Designing a minibinder against a DUF3846 domain protein

The site on this DUF3846 domain-containing protein from Eubacteriales posed a problem of mixed chemistry. Acidic loops lay beside exposed leucines and a helix rich in aromatic residues, so an 80-residue binder had to cover greasy surface while accommodating nearby charges. All structures and changes in binding described here were computed, not measured in a lab.

Target sequence: MKKETTIKVLMVEPGEHPKEVTLDNNLDALQKAVSIGCEDQGLIEIIGLEDGICLLCNEEGKLLQLEGNRRVGDDIITGVFYILGEDGDGELTSLPQEAMDRYKERFGEPKRYTQSEIDKAMVMRFFYG

Starting binder: QKPGPLTEKFLKFLYKRYKRVKDPNLSEKTRKKMLKQMYFLFKPNVEYLEKKLEKGEISEREYPAFLVMKEVVEEVEANQ

Here is the predicted structure of the unmutated complex.
């Protein structure tokens, strides 16, 4: 199956309302996309959300002390993240419009988190998750 | 804060991050940020495992993880 060379995804920045953006669909571009404001290009993490939909973020966001962004399950994602599609072969795809609309609503209001909340999420994520 | 369990997931995280902070291509600013957070995560386990080591109760599984975490903790404390 042909891989999409660019993908339309939902971008969620700390302190910002979500917006639709287009990303180049290759490893270097994805690593750059999660490394906004970072001195070094970061590593990507893919977190499954539901069938065919996943979250792309900086794998090291909490270690880099990036700003708290949104709670996802028991985790608090730090730094920018993206909601995007994933096919049955594990390839990243554009986010279907119905999911684009649902996740815009879900992440519509920016949230703020104390360092204590982020620290607790980090402990839970790395020891108990 | 309490020491966390040394699950397989945590051990993969530990060794991956240890390699990451030893990478000579990583900027010193980034390395210092990561070490500070790793110190926060590891310090309780290092204290707990030092006591187990003194009692002769540290396991073969725990010992390599303890050494890696201790190295990080000692480096951070030496630079405070």
């Amino acid at each position: 199956m042909k891989k999409e060379t660019t993908i339309k995804v939902l971008m969620v920045e700390p302190g910002e309302h979500p917006k639709e953006v287009t990303l180049d669909n290759n490893l270097d571009a994805l690593q750059k996309a999660v490394s906004i404001g970072c001195e070094d290009q970061g590593l990507i993490e893919i977190i499954g959300l539901e069938d065919g939909i996943c979250l792309l973020c900086n794998e090291e966001g909490k270690l880099l002390q990036l700003e708290g962004n949104r709670r996802v399950g028991d985790d608090i994602i730090t730094g920018v993240f993206y909601i995007l599609g994933e096919d049955g072969d594990g390839e990243l795809t554009s986010l279907p419009q119905e999911a684009m609309d649902r996740y815009k609503e879900r992440f519509g209001e920016p949230k703020r988190y104390t360092q204590s909340e982020i620290d607790k999420a980090m402990v839970m994520r790395f020891f108990y998750g | 804060q309490k020491p966390g369990p040394l699950t397989e997931k945590f051990l993969k995280f530990l060794y991956k991050r240890y390699k990451r902070v030893k990478d000579p291509n990583l900027s010193e600013k980034t390395r210092k940020k990561m070490l500070k957070q790793m110190y926060f995560l590891f310090k309780p386990n290092v204290e707990y495992l030092e006591k187990k080591l003194e009692k002769g109760e540290i396991s073969e599984r725990e010992y390599p993880a303890f050494l890696v975490m201790k190295e990080v903790v000692e480096e951070v404390e030496a630079n405070q």

Each variant was built on the best design so far, called the template, and compared with it. Swaps always refer to the binder.

The first variant combined P to S at position 5, R to L at 17, T to E at 30 and M to L at 34. Predicted affinity fell sharply, with no reliable binding pose. Binder R17 had formed salt bridges with target E59 and E60, which leucine cannot do, and the new glutamate may have repelled target D40.

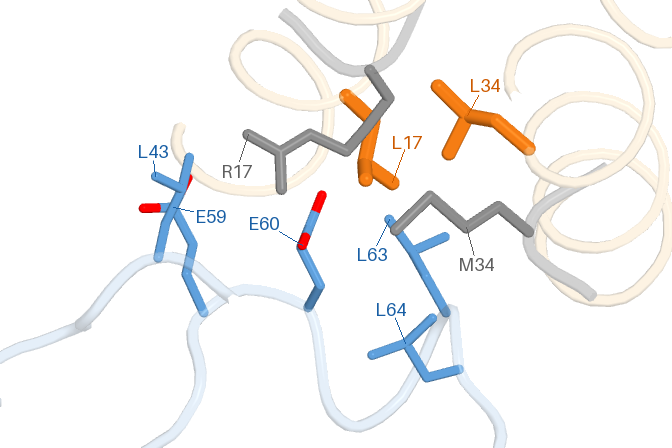
R to L at 17 and M to L at 34 near target E59, E60, L63 and L64, with old side chains gray, new ones orange and target residues blue. Each close-up shows one of several predicted models, with close polar atoms joined by dashes; the text goes by what most predictions agree on, which may be fewer bonds.

Swapping F to L at position 10, K to I at 16, M to Q at 34 and F to V at 40 also brought a steep predicted loss. No pose was dependable. The swaps removed a salt bridge to target E59 and shrank or made polar three hydrophobic contact residues.

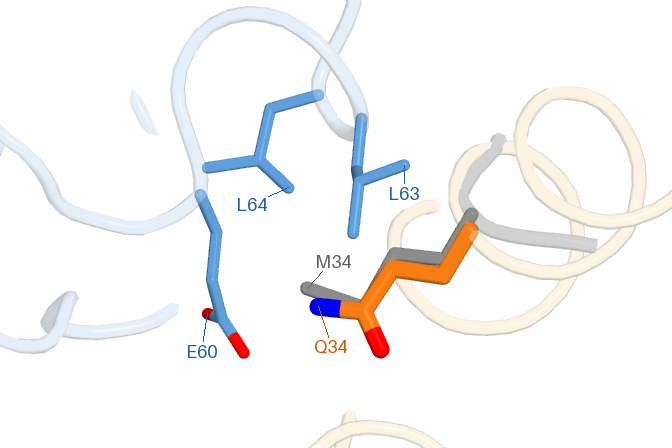
M to Q at 34, overlaid on the template's pose, with target E60, L63 and L64.

With F to Y at position 13 and K to G at 19, predicted affinity fell. The tyrosine kept contact with target F126 but lost L63, perhaps because its hydroxyl suited that greasy spot poorly. Binder position 19 made no lasting contact either way.

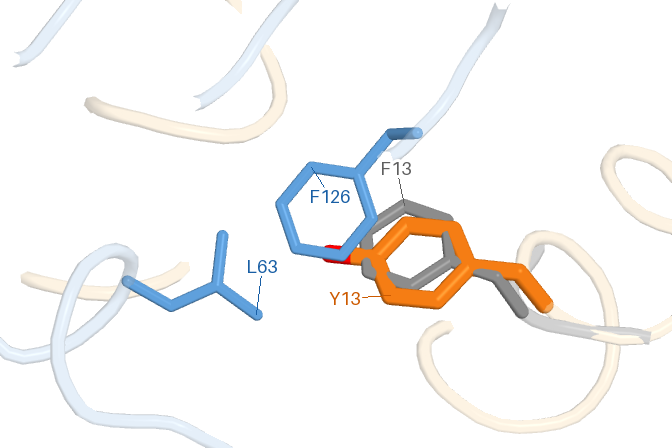
F to Y at 13 beside target L63 and F126.

F to N at position 13, R to H at 17, M to L at 34 and R to K at 61 raised predicted affinity, giving a new template. Binder N13 hydrogen-bonded to the backbone of target F126. H17 traded two salt bridges for a hydrogen bond to target E60 and contact with F126, while L34 kept methionine's partners and K61 stayed off the interface. Binder T7 and F10 also gained contacts, suggesting a closer fit around the target's aromatic residues.

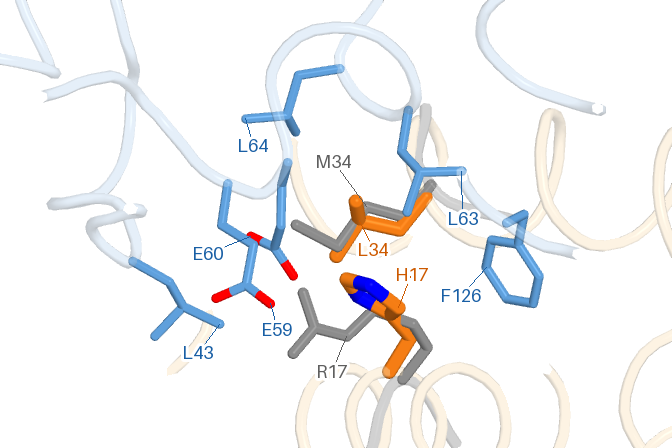
R to H at 17 and M to L at 34 among target E59, E60, L63, L64 and F126.

Predicted affinity dropped after N to F at position 13 and E to I at 75. The ring regained target L63 but could not supply asparagine's hydrogen bond, and binder F10 and H17 lost target F126. Since position 75 lay away from the target, the reversal at 13 was the likelier cause.

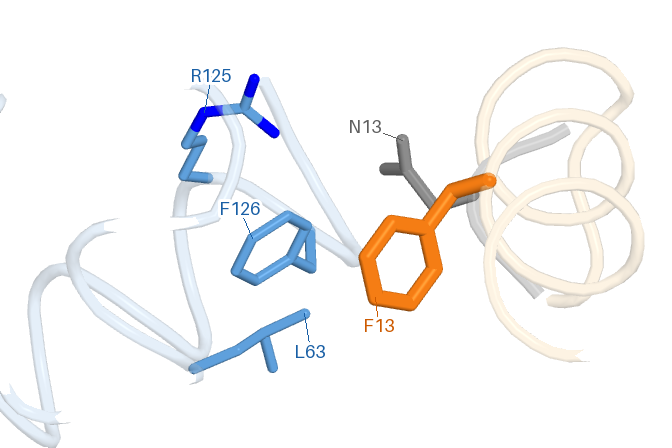
N to F at 13 with target L63, R125 and F126.

S to N at position 27, K to V at 33, L to N at 34 and L to V at 41 caused a large predicted fall, without a credible pose. Binder S27 had hydrogen-bonded to target D40, and both leucines had covered hydrophobic surface that polar or shorter replacements probably covered less well.

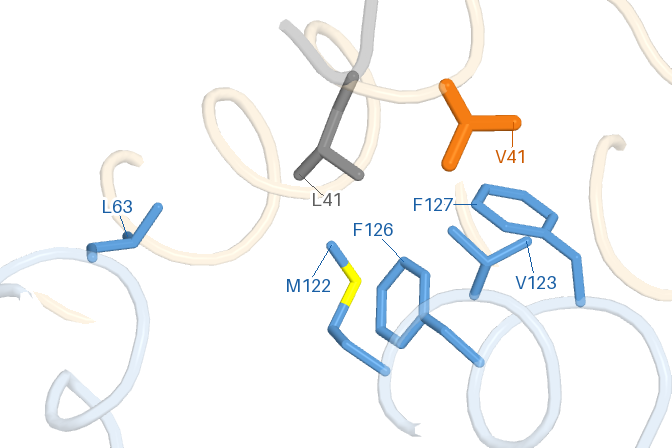
L to V at 41 facing target M122, V123, F126 and F127.

The next variant carried F to W at position 10, R to K at 20, K to L at 33 and L to Y at 34, and predicted affinity plunged. Its placement was uncertain. Larger rings may have crowded the interface, and lysine may not have matched the bonds from binder R20 to target E60 and the Q41 backbone.

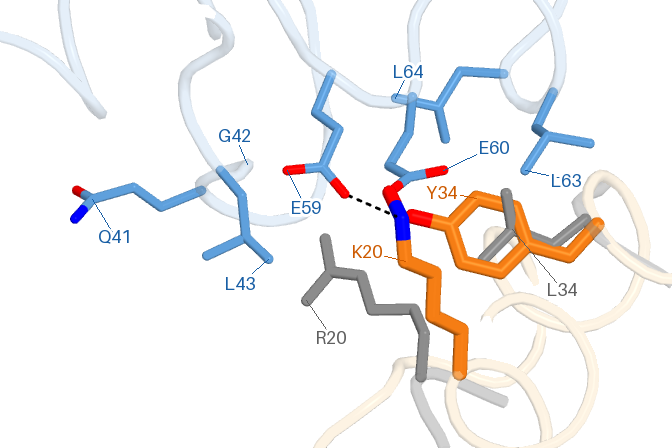
R to K at 20 and L to Y at 34 near target Q41, E60, L63 and L64.

For K to M at position 9 with L to Q at 14, predicted affinity was far lower and no trustworthy pose emerged. Removing a positive charge near target R125 might have been expected to help. Binder L14 had only grazed target F126, so the contacts explained little.

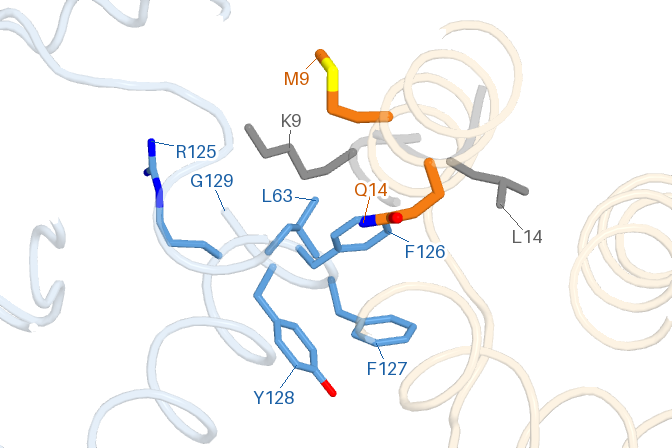
K to M at 9 and L to Q at 14, overlaid on the template's pose, near target R125, F126 and G129.

K to L at position 9, R to E at 20 and S to Q at 27 sent predicted affinity steeply down. The binder could not be placed reliably. A negative charge now replaced the salt-bridge partner of target E60, a plausible source of repulsion.

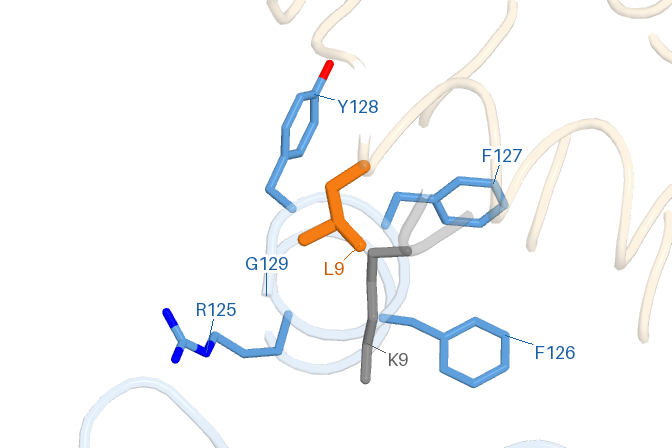
K to L at 9 beside target R125, Y128 and G129.

A variant with P to S at position 5, N to F at 13, L to I at 26 and Q to L at 37 lost heavily in predicted affinity. It had no convincing pose. Binder P5 had rested against target F127 and Y128, where serine offers less nonpolar surface, though all four swaps altered contact residues.

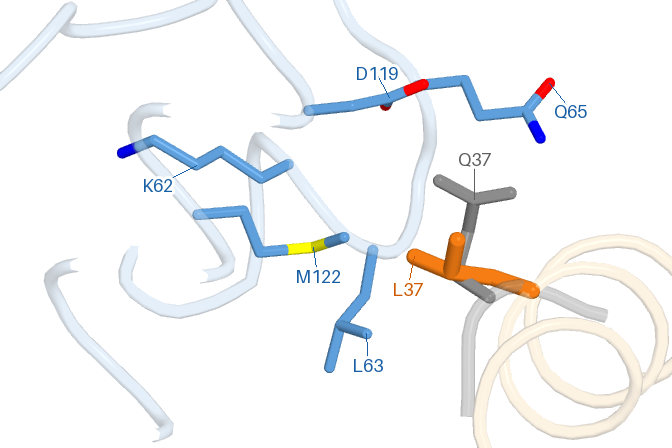
Q to L at 37 with target L63, Q65 and M122.

Combining P to S at position 5, N to Y at 13, R to I at 20 and Q to L at 37 likewise lowered predicted affinity greatly, leaving the pose unresolved. The new side chains could not reproduce the salt bridge to target E60, and the hydrogen bond to the target's F126 backbone was probably forfeited too.

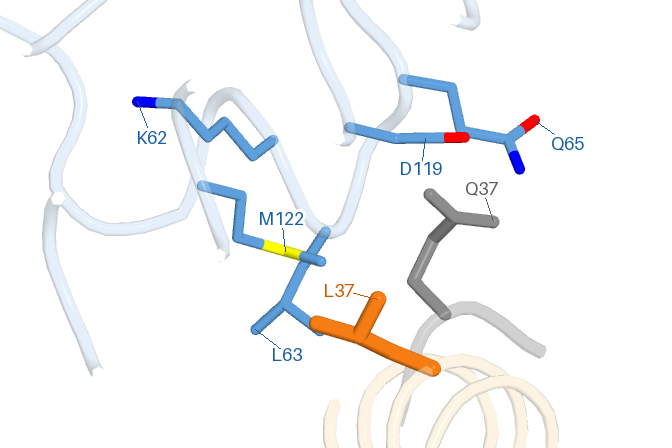
Q to L at 37 near target K62, L63, Q65 and D119.

After Q to G at position 37 and Y to S at 39, predicted affinity rose, and this variant became the template. Glycine only brushed target L63, Q65 and M122, which glutamine had lain against, and position 39 had no stable contact. Less bulk may have let the helix settle, since binder T30 gained nonpolar contact with target D40, and binder K33 with L64. The rise came despite the loss of hydrogen bonds from binder T7 and N13.

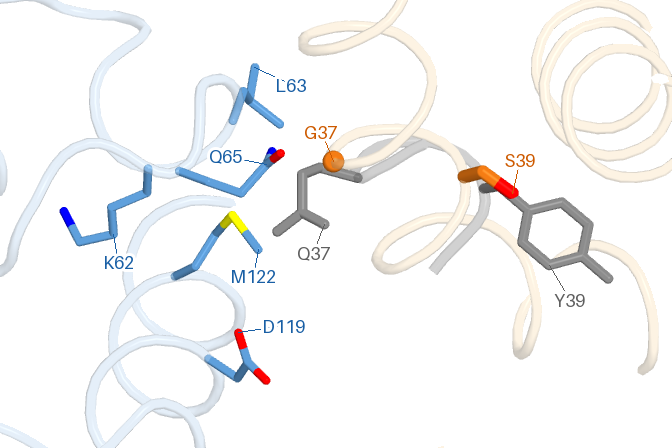
Q to G at 37 and Y to S at 39, with target L63, Q65 and M122.

Q to R at position 1 and L to P at 41 reduced predicted affinity. Binder L41 had touched target M122, V123 and F126, whereas proline reached only F127 and may have distorted its helix. Position 1 lost only a glancing contact.

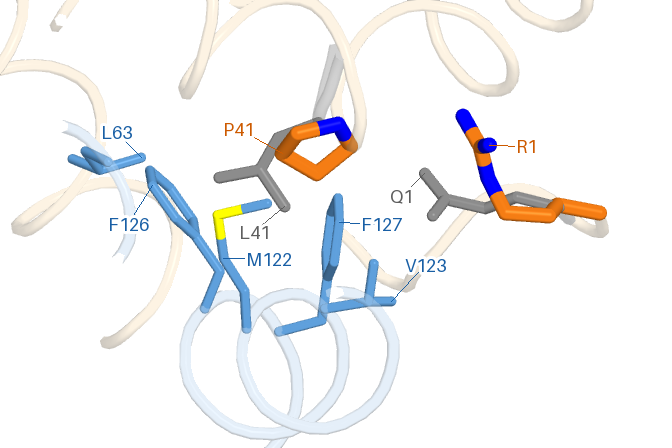
L to P at 41 and Q to R at 1, with target M122, V123, F126 and F127.

Predicted affinity fell a long way with Q to R at position 1, K to V at 33, F to I at 42 and N to E at 45. Binder R1 reached target V123 and F127, but P5 lost target F127 and Y128, suggesting a displaced binder N-terminus. Valine kept target L64 without the backbone hydrogen bond to Q65.

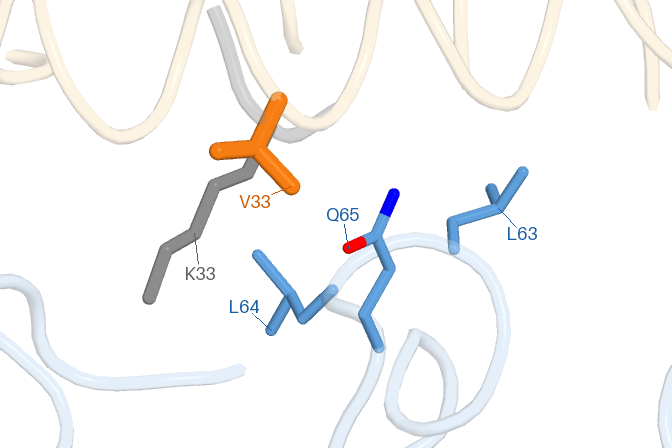
K to V at 33 beside target L63, L64 and Q65.

R to I at position 20, T to K at 30 and L to E at 35 produced a fall in predicted affinity. Binder K30 took over arginine's bonds to target Q41 and E60, but threonine's hydrogen bond to target D40 vanished, as did the D40 contact of binder L26. Moving the charge apparently did not make up for a looser hold on that loop.

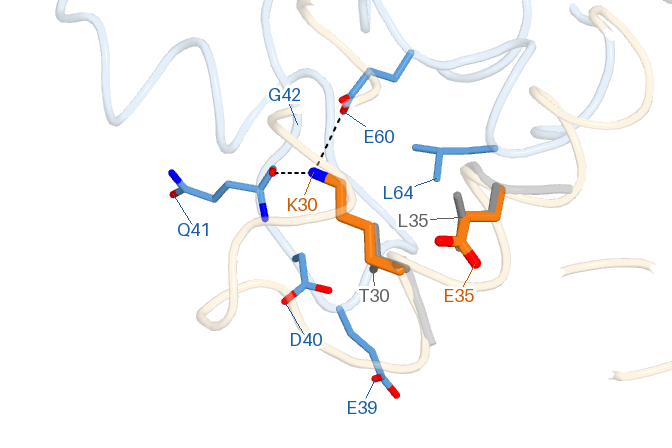
T to K at 30 and L to E at 35, with target D40, Q41 and E60.

With F to Y at position 10 and L to F at 41, the predicted drop was large. Both residues kept their partners, and only the contact between binder H17 and target F126 disappeared. Crowding was possible, but the contacts did not account for so big a change.

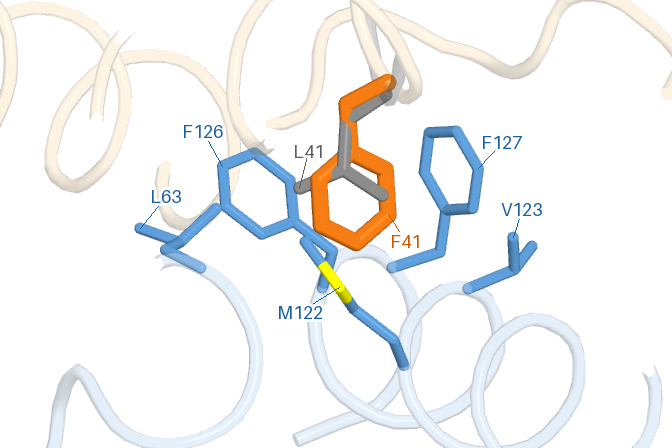
L to F at 41 against target M122, V123 and F126.

K to R at position 9 plus L to M at 41 weakened predicted affinity. Arginine hydrogen-bonded to the backbone of target R125 but sat near its like charge. Methionine gained target F127 while giving up M122 and V123, which leucine's branched shape seemed to cover better.

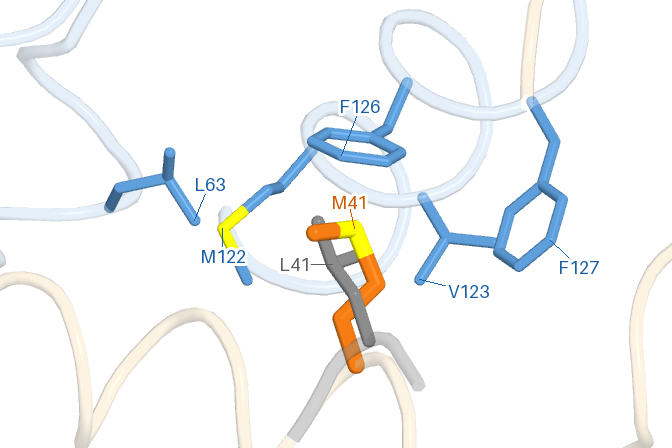
L to M at 41 with target M122, V123, F126 and F127.

Predicted affinity held about level for K to R at position 36 and F to A at 42, so the template stayed. Arginine added a hydrogen bond to target Q65, and alanine lost a faint contact with F126. The effects were either small or offsetting.

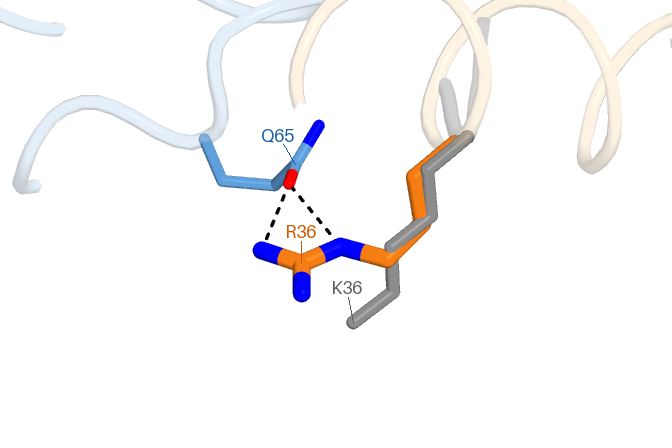
K to R at 36 beside target Q65.

G to Y at position 4, L to Y at 11 and K to G at 19 lifted predicted affinity, and all three were kept. Binder Y4 lay against target V123 and F127, where glycine had offered almost nothing, and binder T7 and N13 regained their hydrogen bonds to the target backbone. Positions 11 and 19 made no persistent contact, so Y4 was the likeliest contributor, although it was never tried alone.

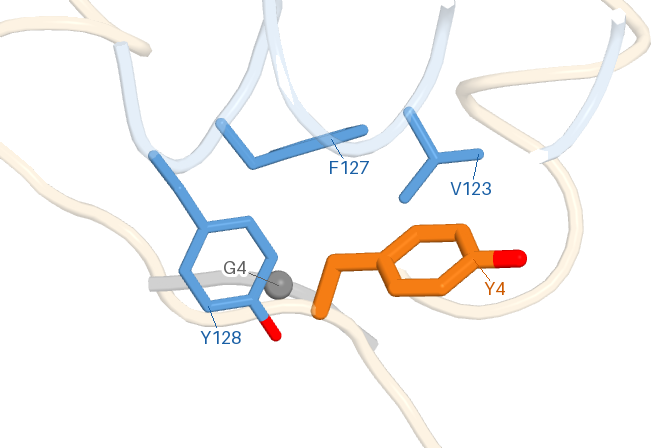
G to Y at 4 with target V123, F127 and Y128.

That variant was the best overall, with a confidently modelled interface and predicted affinity far above the start.

Final binder: QKPYPLTEKFYKNLYKHYGRVKDPNLSEKTRKKLLKGMSFLFKPNVEYLEKKLEKGEISEKEYPAFLVMKEVVEEVEANQ

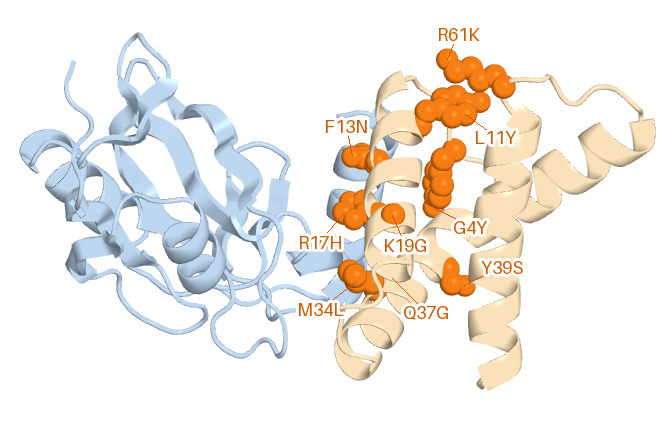
The final complex, with the target pale blue, the binder pale orange and side chains that differ from the start as orange spheres.

Because swaps always came in groups, the preferences at individual positions remained inferences. The predictions favored covering the target's M122 to Y128 stretch with binder Y4, P5, F10 and L41, alongside small polar residues, T7 and N13, that bonded to its backbone. Over target L63 and L64 they favored H17 and L34, with little bulk at 37. The acidic loops were best met by binder K16 and R20 at target E59 and E60, and by the hydroxyls of binder S27 and T30 at target D40. The predictions argued against acidic residues facing those loops, aromatic rings at 13, larger rings at 10, polar residues at 34, and replacing K9, R20 or L41.